Engineer: The surface this nanobody covers is a patch of helices and loops on an ester cyclase from Gammaproteobacteria.

The target sequence is: MSENSTLDTNKALVRRNFEAIWSQGNLAVADEILAPDYVGHIATLPDAVHGTEAFKQLIAMYHCSFPDTRFEIQDQIAEGNKIATRWIAYGTHRGEFMGIAPSGETMSVTGMSFHRIENGRILESWDDWDALSMLQGMTEDVFQSLSMRI

The starting binder is: QVQLQESGGGLVQAGGSLRLSCAASERIISRLSVGWFRQGPGKEREFAAAITRSGLSTYYADSVKGRFTISRDNDKNTVYLQMNSLKPDDTAVYYCAAGLLLYPLYLLREEYFDYWGQGTQVTVSS

Predicted structure:
């Protein structure tokens, strides 16, 4: 398999992660495309997500809160076994999220993800996004709540 | 600053009931997810129950599930822990703790709560 064919295969794998799992909530795909010892680093979580079952629980949590979630990939760069993806996520806040009651607001946030592929599967990921803009879209009192720590 | 104050502790016979209250120093409880933690004699502090800031989700340690009920009344700026069918093993200092933006997974872990009360003693006699 050529270098370009391998890079294209890895890009497709990461694209399927966003389209089938994150956007559609198709948790069975996680068993196909994630390594059993997968580790995920999620910006709003202090601890890494270990294994495919923990990852599925995270996805289910997001879909309970934003049942119409969809990700649109804006750009992808691949080198070796690593893929960087720039995306926009859309959703309507219809369920409790981070303790915040559903606002009914339709929102979008921008983010970036980095994936490491081993043996044709996603072994490790880093997902970072504009969490402040997301929180401001869900509740008007984010700044007042944060100032309570000061 | 946010300050939390527990009340409602005391001495009770096994099988009895108590209701603990947690009030905030300002009318801000509606912005806080609240947890109850307890520390028995010679033991480490452990999770007992939690409720999200919206009140839509509640969580309980296995040891209290079915006997304890956490609730919130934002109009009274208070979170409650109703403790029924008390056992001597429930004897502990009970602490109210609060945090702003907590995922459900982290509501069970004391290190993710920013604000703490001083505790109220619950003693269950046999």
């Amino acid at each position: 398999m050529s270098e370009n064919s391998t890079l294209d295969t890895n890009k497709a794998l990461v694209r399927r992660n966003f389209e089938a799992i994150w956007s559609q909530g198709n948790l069975a795909v996680a068993d196909e495309i994630l390594a059993p010892d997968y580790v995920g680093h999620i910006a709003t979580l202090p601890d890494a997500v270990h294994g495919t079952e923990a990852f599925k629980q995270l996805i289910a949590m997001y879909h309970c809160s934003f049942p119409d979630t969809r990700f649109e990939i804006q750009d992808q760069i691949a080198e070796g076994n690593k893929i960087a993806t720039r995306w926009i996520a859309y959703g309507t806040h219809r369920g409790e999220f981070m303790g915040i009651a559903p606002s009914g607001e339709t929102m979008s946030v921008t983010g970036m993800s980095f994936h490491r592929i081993e043996n044709g599967r996603i072994l490790e990921s880093w997902d970072d996004w504009d969490a402040l803009s997301m929180l401001q879209g869900m509740t008007e009192d984010v700044f007042q709540s944060l100032s309570m720590r000061i | 600053q946010v300050q939390l104050q527990e009340s409602g502790g005391g001495l009770v016979q096994a099988g009895g009931s108590l209701r603990l209250s947690c009030a905030a120093s300002e009318r801000i409880i509606s912005r806080l997810s609240v947890g109850w933690f307890r520390q028995g004699p010679g033991k480490e502090r452990e999770f007992a129950a939690a409720i999200t800031r919206s009140g839509l989700s509640t969580y309980y340690a296995d040891s209290v599930k079915g006997r304890f009920t956490i609730s919130r009344d934002n109009d009274k700026n208070t979170v409650y822990l109703q403790m029924n069918s008390l056992k001597p093993d429930d004897t502990a200092v009970y602490y109210c703790a609060a945090g702003l933006l907590l995922y459900p997974l982290y509501l069970l872990r004391e290190e993710y709560f920013d604000y703490w009360g001083q505790g109220t003693q619950v003693t269950v006699s046999s």

What does that surface offer?

Analyst: Hydrophobic side chains, including Leu45, Met61, Met98 and Leu135, along with the charged Asp47, Glu96, Asp141 and Arg149. Every structure and outcome here is a computational estimate, not a measurement. Numbering runs sequentially along each chain, with no antibody scheme.

Engineer: In CDR3, the binder's Asp114 forms a salt bridge with the target's Arg149. Might the D114L mutant be expected to bind more poorly?

Analyst: Yes, poorer binding is expected, so the start remains the running best. The mutant has no reliable pose, but leucine cannot pair with a positive charge, which probably explains the loss.

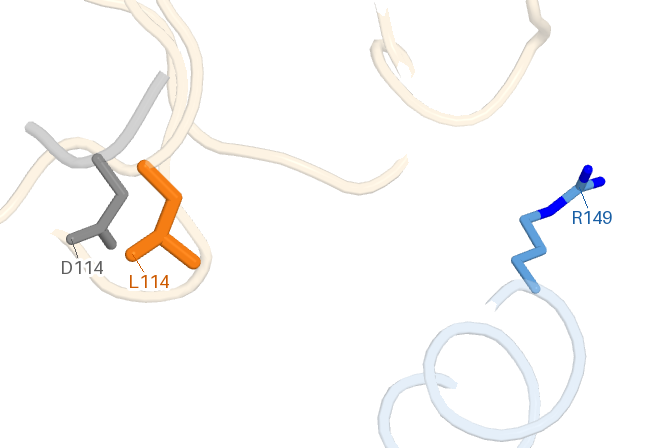
D114L beside target Arg149, with the old side chain gray, the new one orange and the target blue. Here and below, any dashes link polar atoms that lie close in one sampled model; the discussion ignores those that don't recur across predictions.

Engineer: The binder's CDR2 residues Ser54 and Ser57 hydrogen-bond to target Glu96, and Ser54 also meets Gly99 and Ala101. Its CDR3 Tyr112 touches target Pro46 and hydrogen-bonds to Asp47. Tell me whether S54Y, S57N and Y112H together affect binding.

Analyst: They seem to: predicted binding weakens greatly, and they are discarded. No dependable pose emerges. Disturbing hydrogen bonds to two acidic residues could be costly, but no single substitution can be blamed.

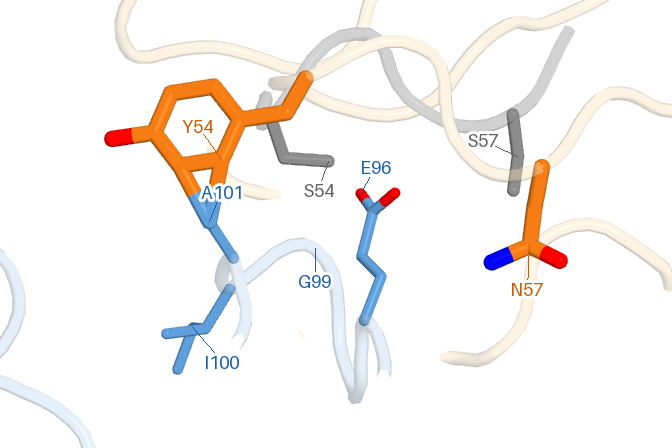
S54Y and S57N with target Glu96, Gly99, Ile100 and Ala101.

Engineer: The binder's Leu100, in CDR3, rests against target Arg149. Is L100I harmful or helpful to the complex?

Analyst: Helpful, by prediction, and it becomes the running best. Isoleucine contacts target Ser145 and Met148, and its backbone hydrogen-bonds to Arg149. The binder's Arg31 also reaches Met148. Branching nearer the backbone may fit this helix better.

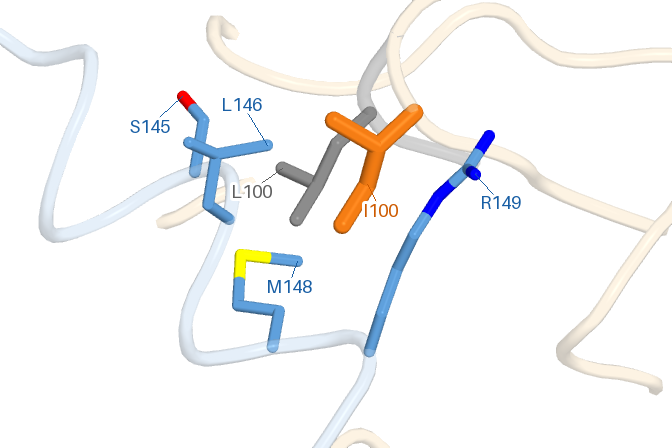
L100I with target Ser145, Leu146, Met148 and Arg149.

Engineer: That CDR1 Arg31 lies against target Asp141, Gln144 and Met148, forming a salt bridge with Asp141. The binder's CDR3 Tyr115 hydrogen-bonds to the Met148 backbone. Do R31Y and Y115L leave the target bound more firmly than the running best does?

Analyst: No, less firmly in the model, so neither stays. Tyr31 keeps the packing without the salt bridge, and Leu115 trades the hydrogen bond for contact with target Ile150. The binder's Leu32 loses Met148, and both its Ile100 and Asp114 lose their bonds to Arg149. Packing apparently fails to replace those polar links.

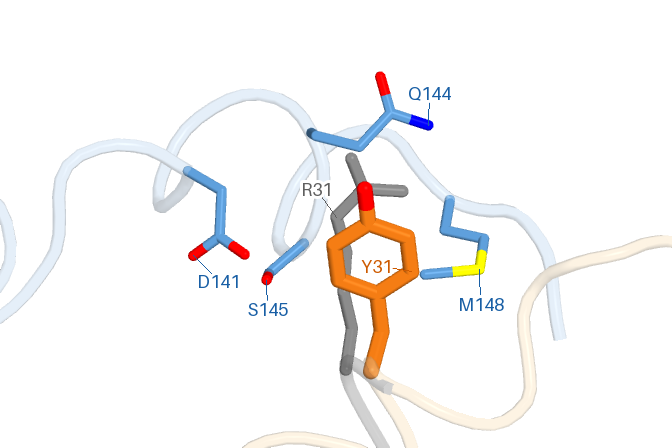
R31Y with target Asp141, Gln144, Ser145 and Met148.

Engineer: The binder's CDR3 Tyr103 hydrogen-bonds to target Thr44 and Tyr62, and nestles against Thr44, Leu45, Met61, Phe97 and Met98. Can you tell me whether Y103A improves or worsens binding?

Analyst: It is predicted to worsen it, and tyrosine stays. The pose is too uncertain to read, but a methyl group presumably leaves much of that largely hydrophobic site empty.

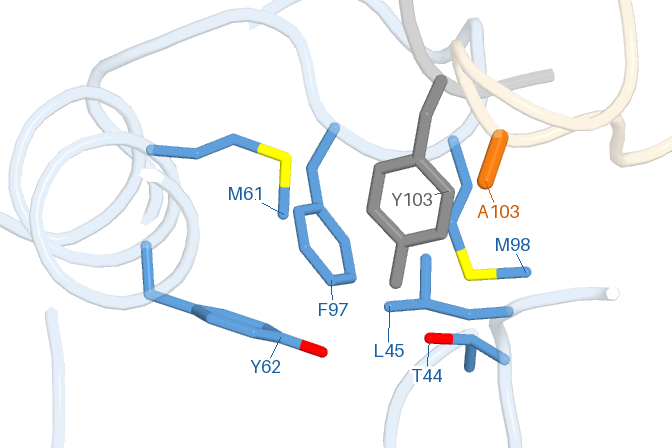
Y103A with target Thr44, Leu45, Met61, Tyr62, Phe97 and Met98.

Engineer: The binder's CDR3 Leu108 has no lasting contact with the target. Would dropping L108D from the panel mean missing a better binder?

Analyst: Yes, it is expected to bind better, and it becomes the running best. Asp108 makes no lasting contact either. Elsewhere, binder Thr52 gains packing on target Gly99 and binder Ile100 on Leu146, while binder Leu102 gains a backbone hydrogen bond with Met98. The binder's Arg31 loses Gln144, and both it and Leu32 lose Met148. The effect seems indirect, perhaps a resettling of the loop.

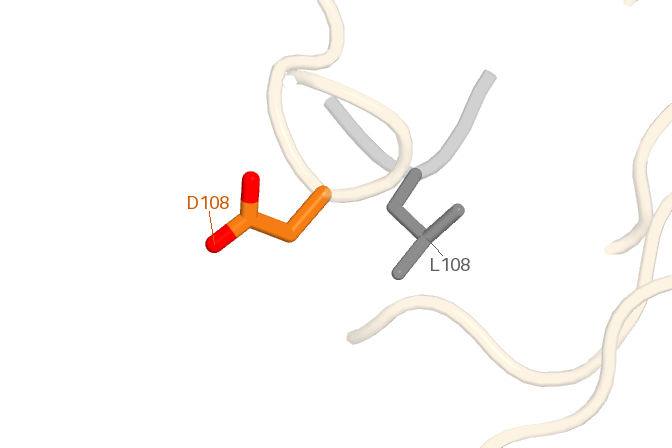
L108D, with the old binder laid onto the new pose and no target residue near enough to draw.

Engineer: Binder Ser54 still bonds to target Glu96 and Gly99. Binder Tyr106, in CDR3, lies along target Leu45, Pro46 and Asp47, hydrogen-bonding to the Asp47 backbone. Might S54F with Y106W be expected to bind more poorly?

Analyst: Yes, much poorer binding is expected, so both are set aside. There is no trustworthy pose. Each removes a hydroxyl and adds bulk. Both mutants with a ring at 54 fare badly, suggesting limited room, though neither isolates that substitution.

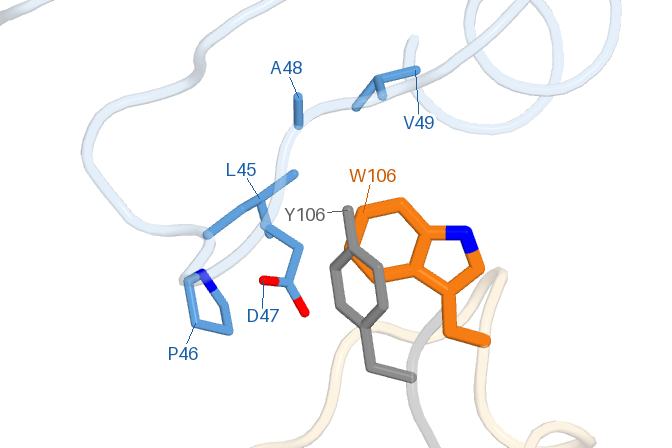
Y106W with target Leu45, Pro46, Asp47, Ala48 and Val49.

Engineer: In CDR3, the binder's own Gly99 has no persistent target contact, and its Leu102 has that backbone bond with target Met98. Tell me whether G99A and L102F affect binding.

Analyst: They seem to: modelled binding improves, and both join the running best. Ala99 stays off the target, Phe102 keeps the backbone bond, and binder Leu101 loses contact with target Ile100. These contacts don't explain the gain, though alanine might stiffen the loop.

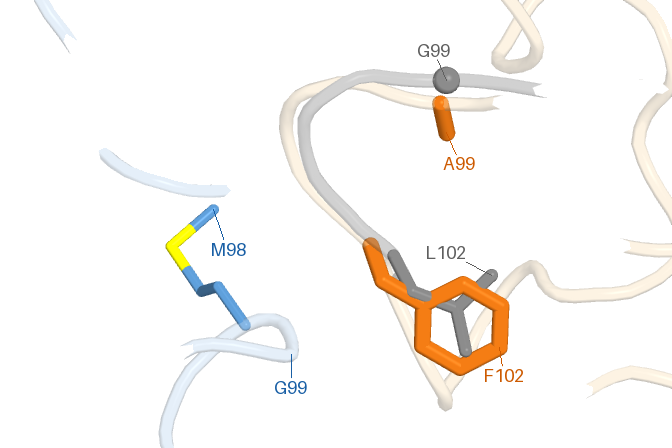
L102F and G99A with the target's Met98 and Gly99.

Engineer: Binder Arg31 and CDR2 Arg53 both form salt bridges with target Asp141, and Arg53 also touches the target's Gly99 and Ile100. Binder Tyr103 now sits on target Leu45, Pro46 and Met98. Are R31V, R53K and Y103N together harmful or helpful?

Analyst: Very harmful, by prediction, and none is kept. All three new residues only graze the target, and even lysine forms no salt bridge. Binder Tyr106 loses Pro46, Tyr112 its bond to Asp47, and Asp114 its packing on Arg149. Several anchors probably loosen at once.

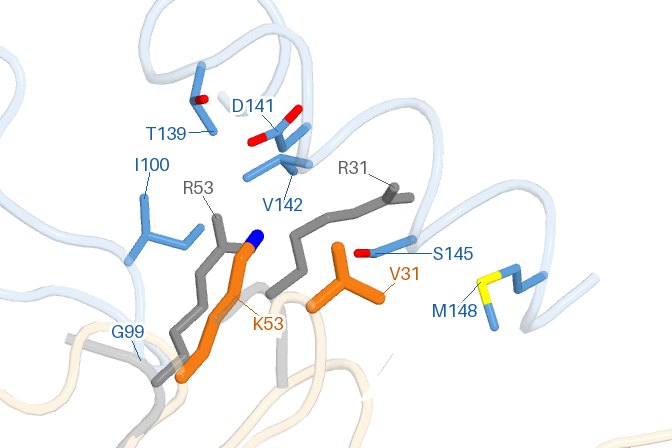
R53K and R31V with target Gly99, Ile100, Thr139, Asp141, Val142, Ser145 and Met148.

Engineer: With binder Tyr103 on that same patch and Asp114 paired with target Arg149, I'm curious whether Y103P plus D114N holds the target more firmly than the running best.

Analyst: No, far less firmly in the model, so the pair is dropped. Pro103 just brushes target Leu45 and Met98, and Asn114 scarcely meets Arg149. Binder Arg31 loses packing on Asp141, and Tyr112 its bond to Asp47. This fits the earlier single substitutions: 103 seems to need bulk, and 114 a negative charge.

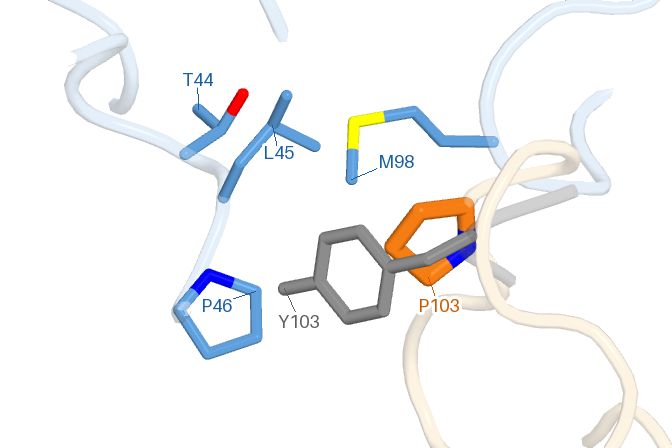
Y103P with target Thr44, Leu45, Pro46 and Met98.

Engineer: The binder's CDR3 Leu101 presses against target Met98, Leu135 and Leu146. Does L101V improve or worsen binding?

Analyst: The prediction is that it worsens it, so leucine stays. Valine only skims target Met98, Leu146 and Arg149. Binder Phe102 loses its backbone bond, and Arg31 and Asp114 lose some packing, despite new contacts with target Gln144, Ser145 and Met148. Valine is probably too short for this hydrophobic cluster.

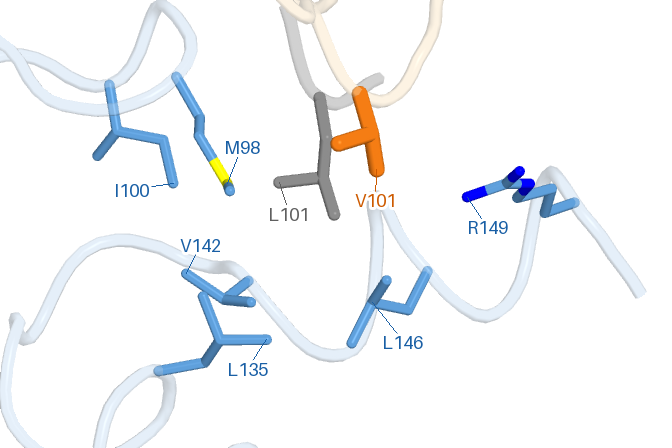
L101V with target Met98, Ile100, Leu135, Val142, Leu146 and Arg149.

Engineer: The binder's CDR3 Leu105 leans on target Gln57, Leu58 and Met61. If I drop L105G, do I miss a better binder?

Analyst: No, predicted binding declines, and the running best stands. Glycine makes no stable contact, probably because it has no side chain to cover that helix.

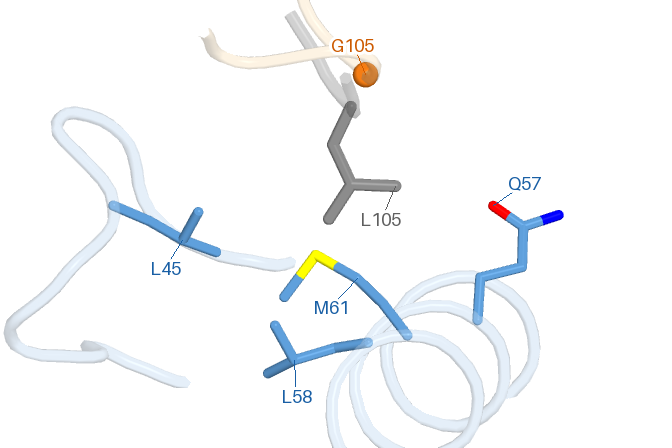
L105G with target Leu45, Gln57, Leu58 and Met61.

Engineer: The binder's Ile28 in CDR1 and Leu107 in CDR3 have no consistent target contact, while its Ser57 hydrogen-bonds to target Glu96. Might a mutant with I28T, S57T and L107Y be expected to bind more poorly?

Analyst: No, it should bind better, and all three enter the running best. Thr57 keeps a hydroxyl and the Glu96 bond, while Thr28 and Tyr107 stay clear of the target. The contacts reveal neither the cause nor which substitution matters.

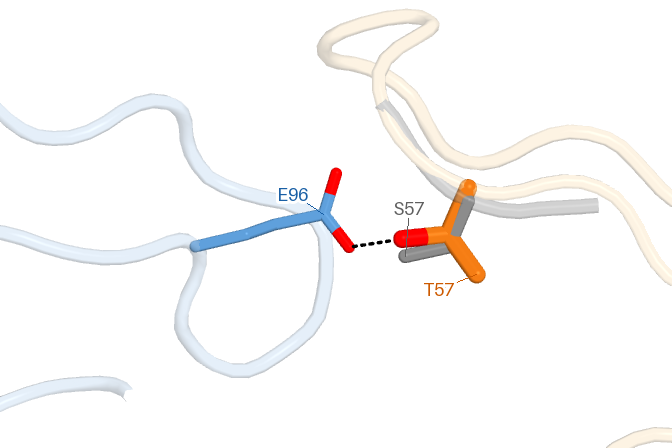
S57T with target Glu96.

Engineer: Binder Arg53 now touches target Gly99, hydrogen-bonds to Thr139 and pairs with Asp141. Binder Leu56, in CDR2, rests on target Glu96, and Leu105 on Gln57, Leu58 and Met61. Tell me whether R53A, L56V and L105F affect binding.

Analyst: They seem to: computed binding weakens sharply, and all are rejected. Ala53 and Val56 hardly reach the target, Phe105 keeps Gln57 and Met61 but loses Leu58, and binder Asp114 loses packing on Arg149. Removing arginine's polar links is a plausible cause, but it isn't isolated.

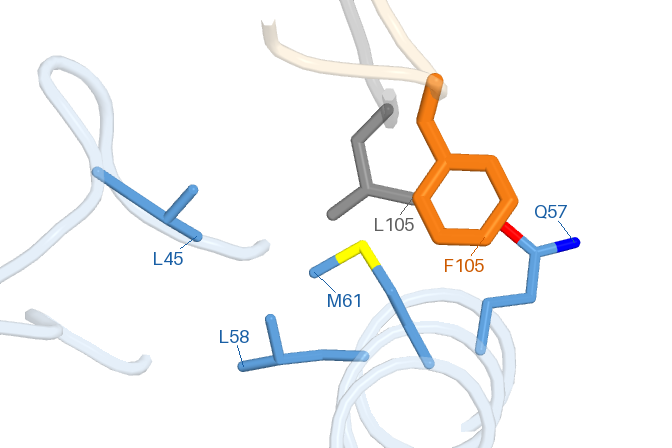
L105F with target Leu45, Gln57, Leu58 and Met61.

Engineer: Taking binder Leu105 alone, on those same helix residues, is L105V harmful or helpful?

Analyst: Harmful, the model suggests, so leucine stays. Valine holds no lasting contact. Binder Val2 gains target Met148 and Arg31 bonds to Gln144, but binder Arg109 loses its salt bridge with Asp47. Like glycine, valine seems to lack the reach.

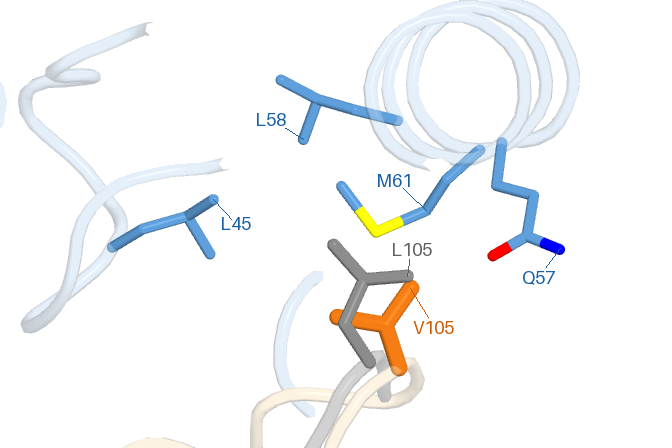
L105V with target Leu45, Gln57, Leu58 and Met61.

Engineer: Which design is best overall?

Analyst: The one carrying I28T, S57T, G99A, L100I, L102F, L107Y and L108D. It is predicted to bind far better than the start, with a confidently modelled interface.

Its sequence is: QVQLQESGGGLVQAGGSLRLSCAASERTISRLSVGWFRQGPGKEREFAAAITRSGLTTYYADSVKGRFTISRDNDKNTVYLQMNSLKPDDTAVYYCAAAILFYPLYYDREEYFDYWGQGTQVTVSS

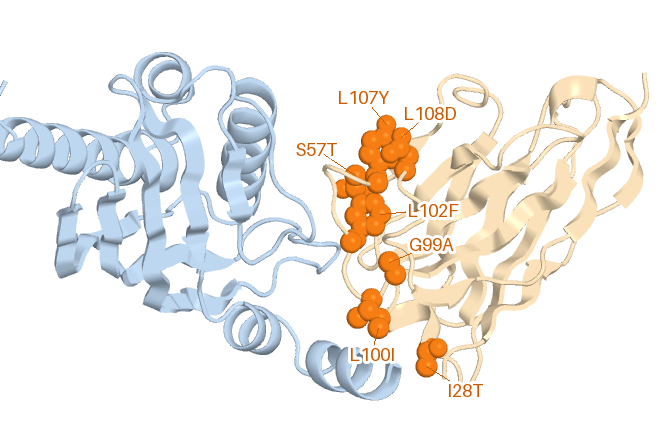
The final complex, target pale blue and binder pale orange, with side chains that differ from the start as orange spheres.

Engineer: So what does this target want from a binder?

Analyst: The predictions favor a hydrophobic CDR3 core: isoleucine at 100 against the target's Ser145, Leu146 and Arg149, leucine at 101 and 105, and tyrosine at 103. Around it, they favor arginines at 31 and 53 for target Asp141, aspartate at 114 for Arg149, and small hydroxyl side chains at 52, 54 and 57 for Glu96. Binder Tyr106, Arg109 and Tyr112 cover target Pro46 and Asp47. Support for 31, 53, 54, 57, 106 and 112 comes from contacts and combined substitutions, and for 52 and 109 from contacts alone.

Positions off the interface can help too, as aspartate at 108 does in the model. The predictions argue against shrinking 101, 103 or 105, neutralizing 114 and, less certainly, replacing those arginines or putting a ring at 54.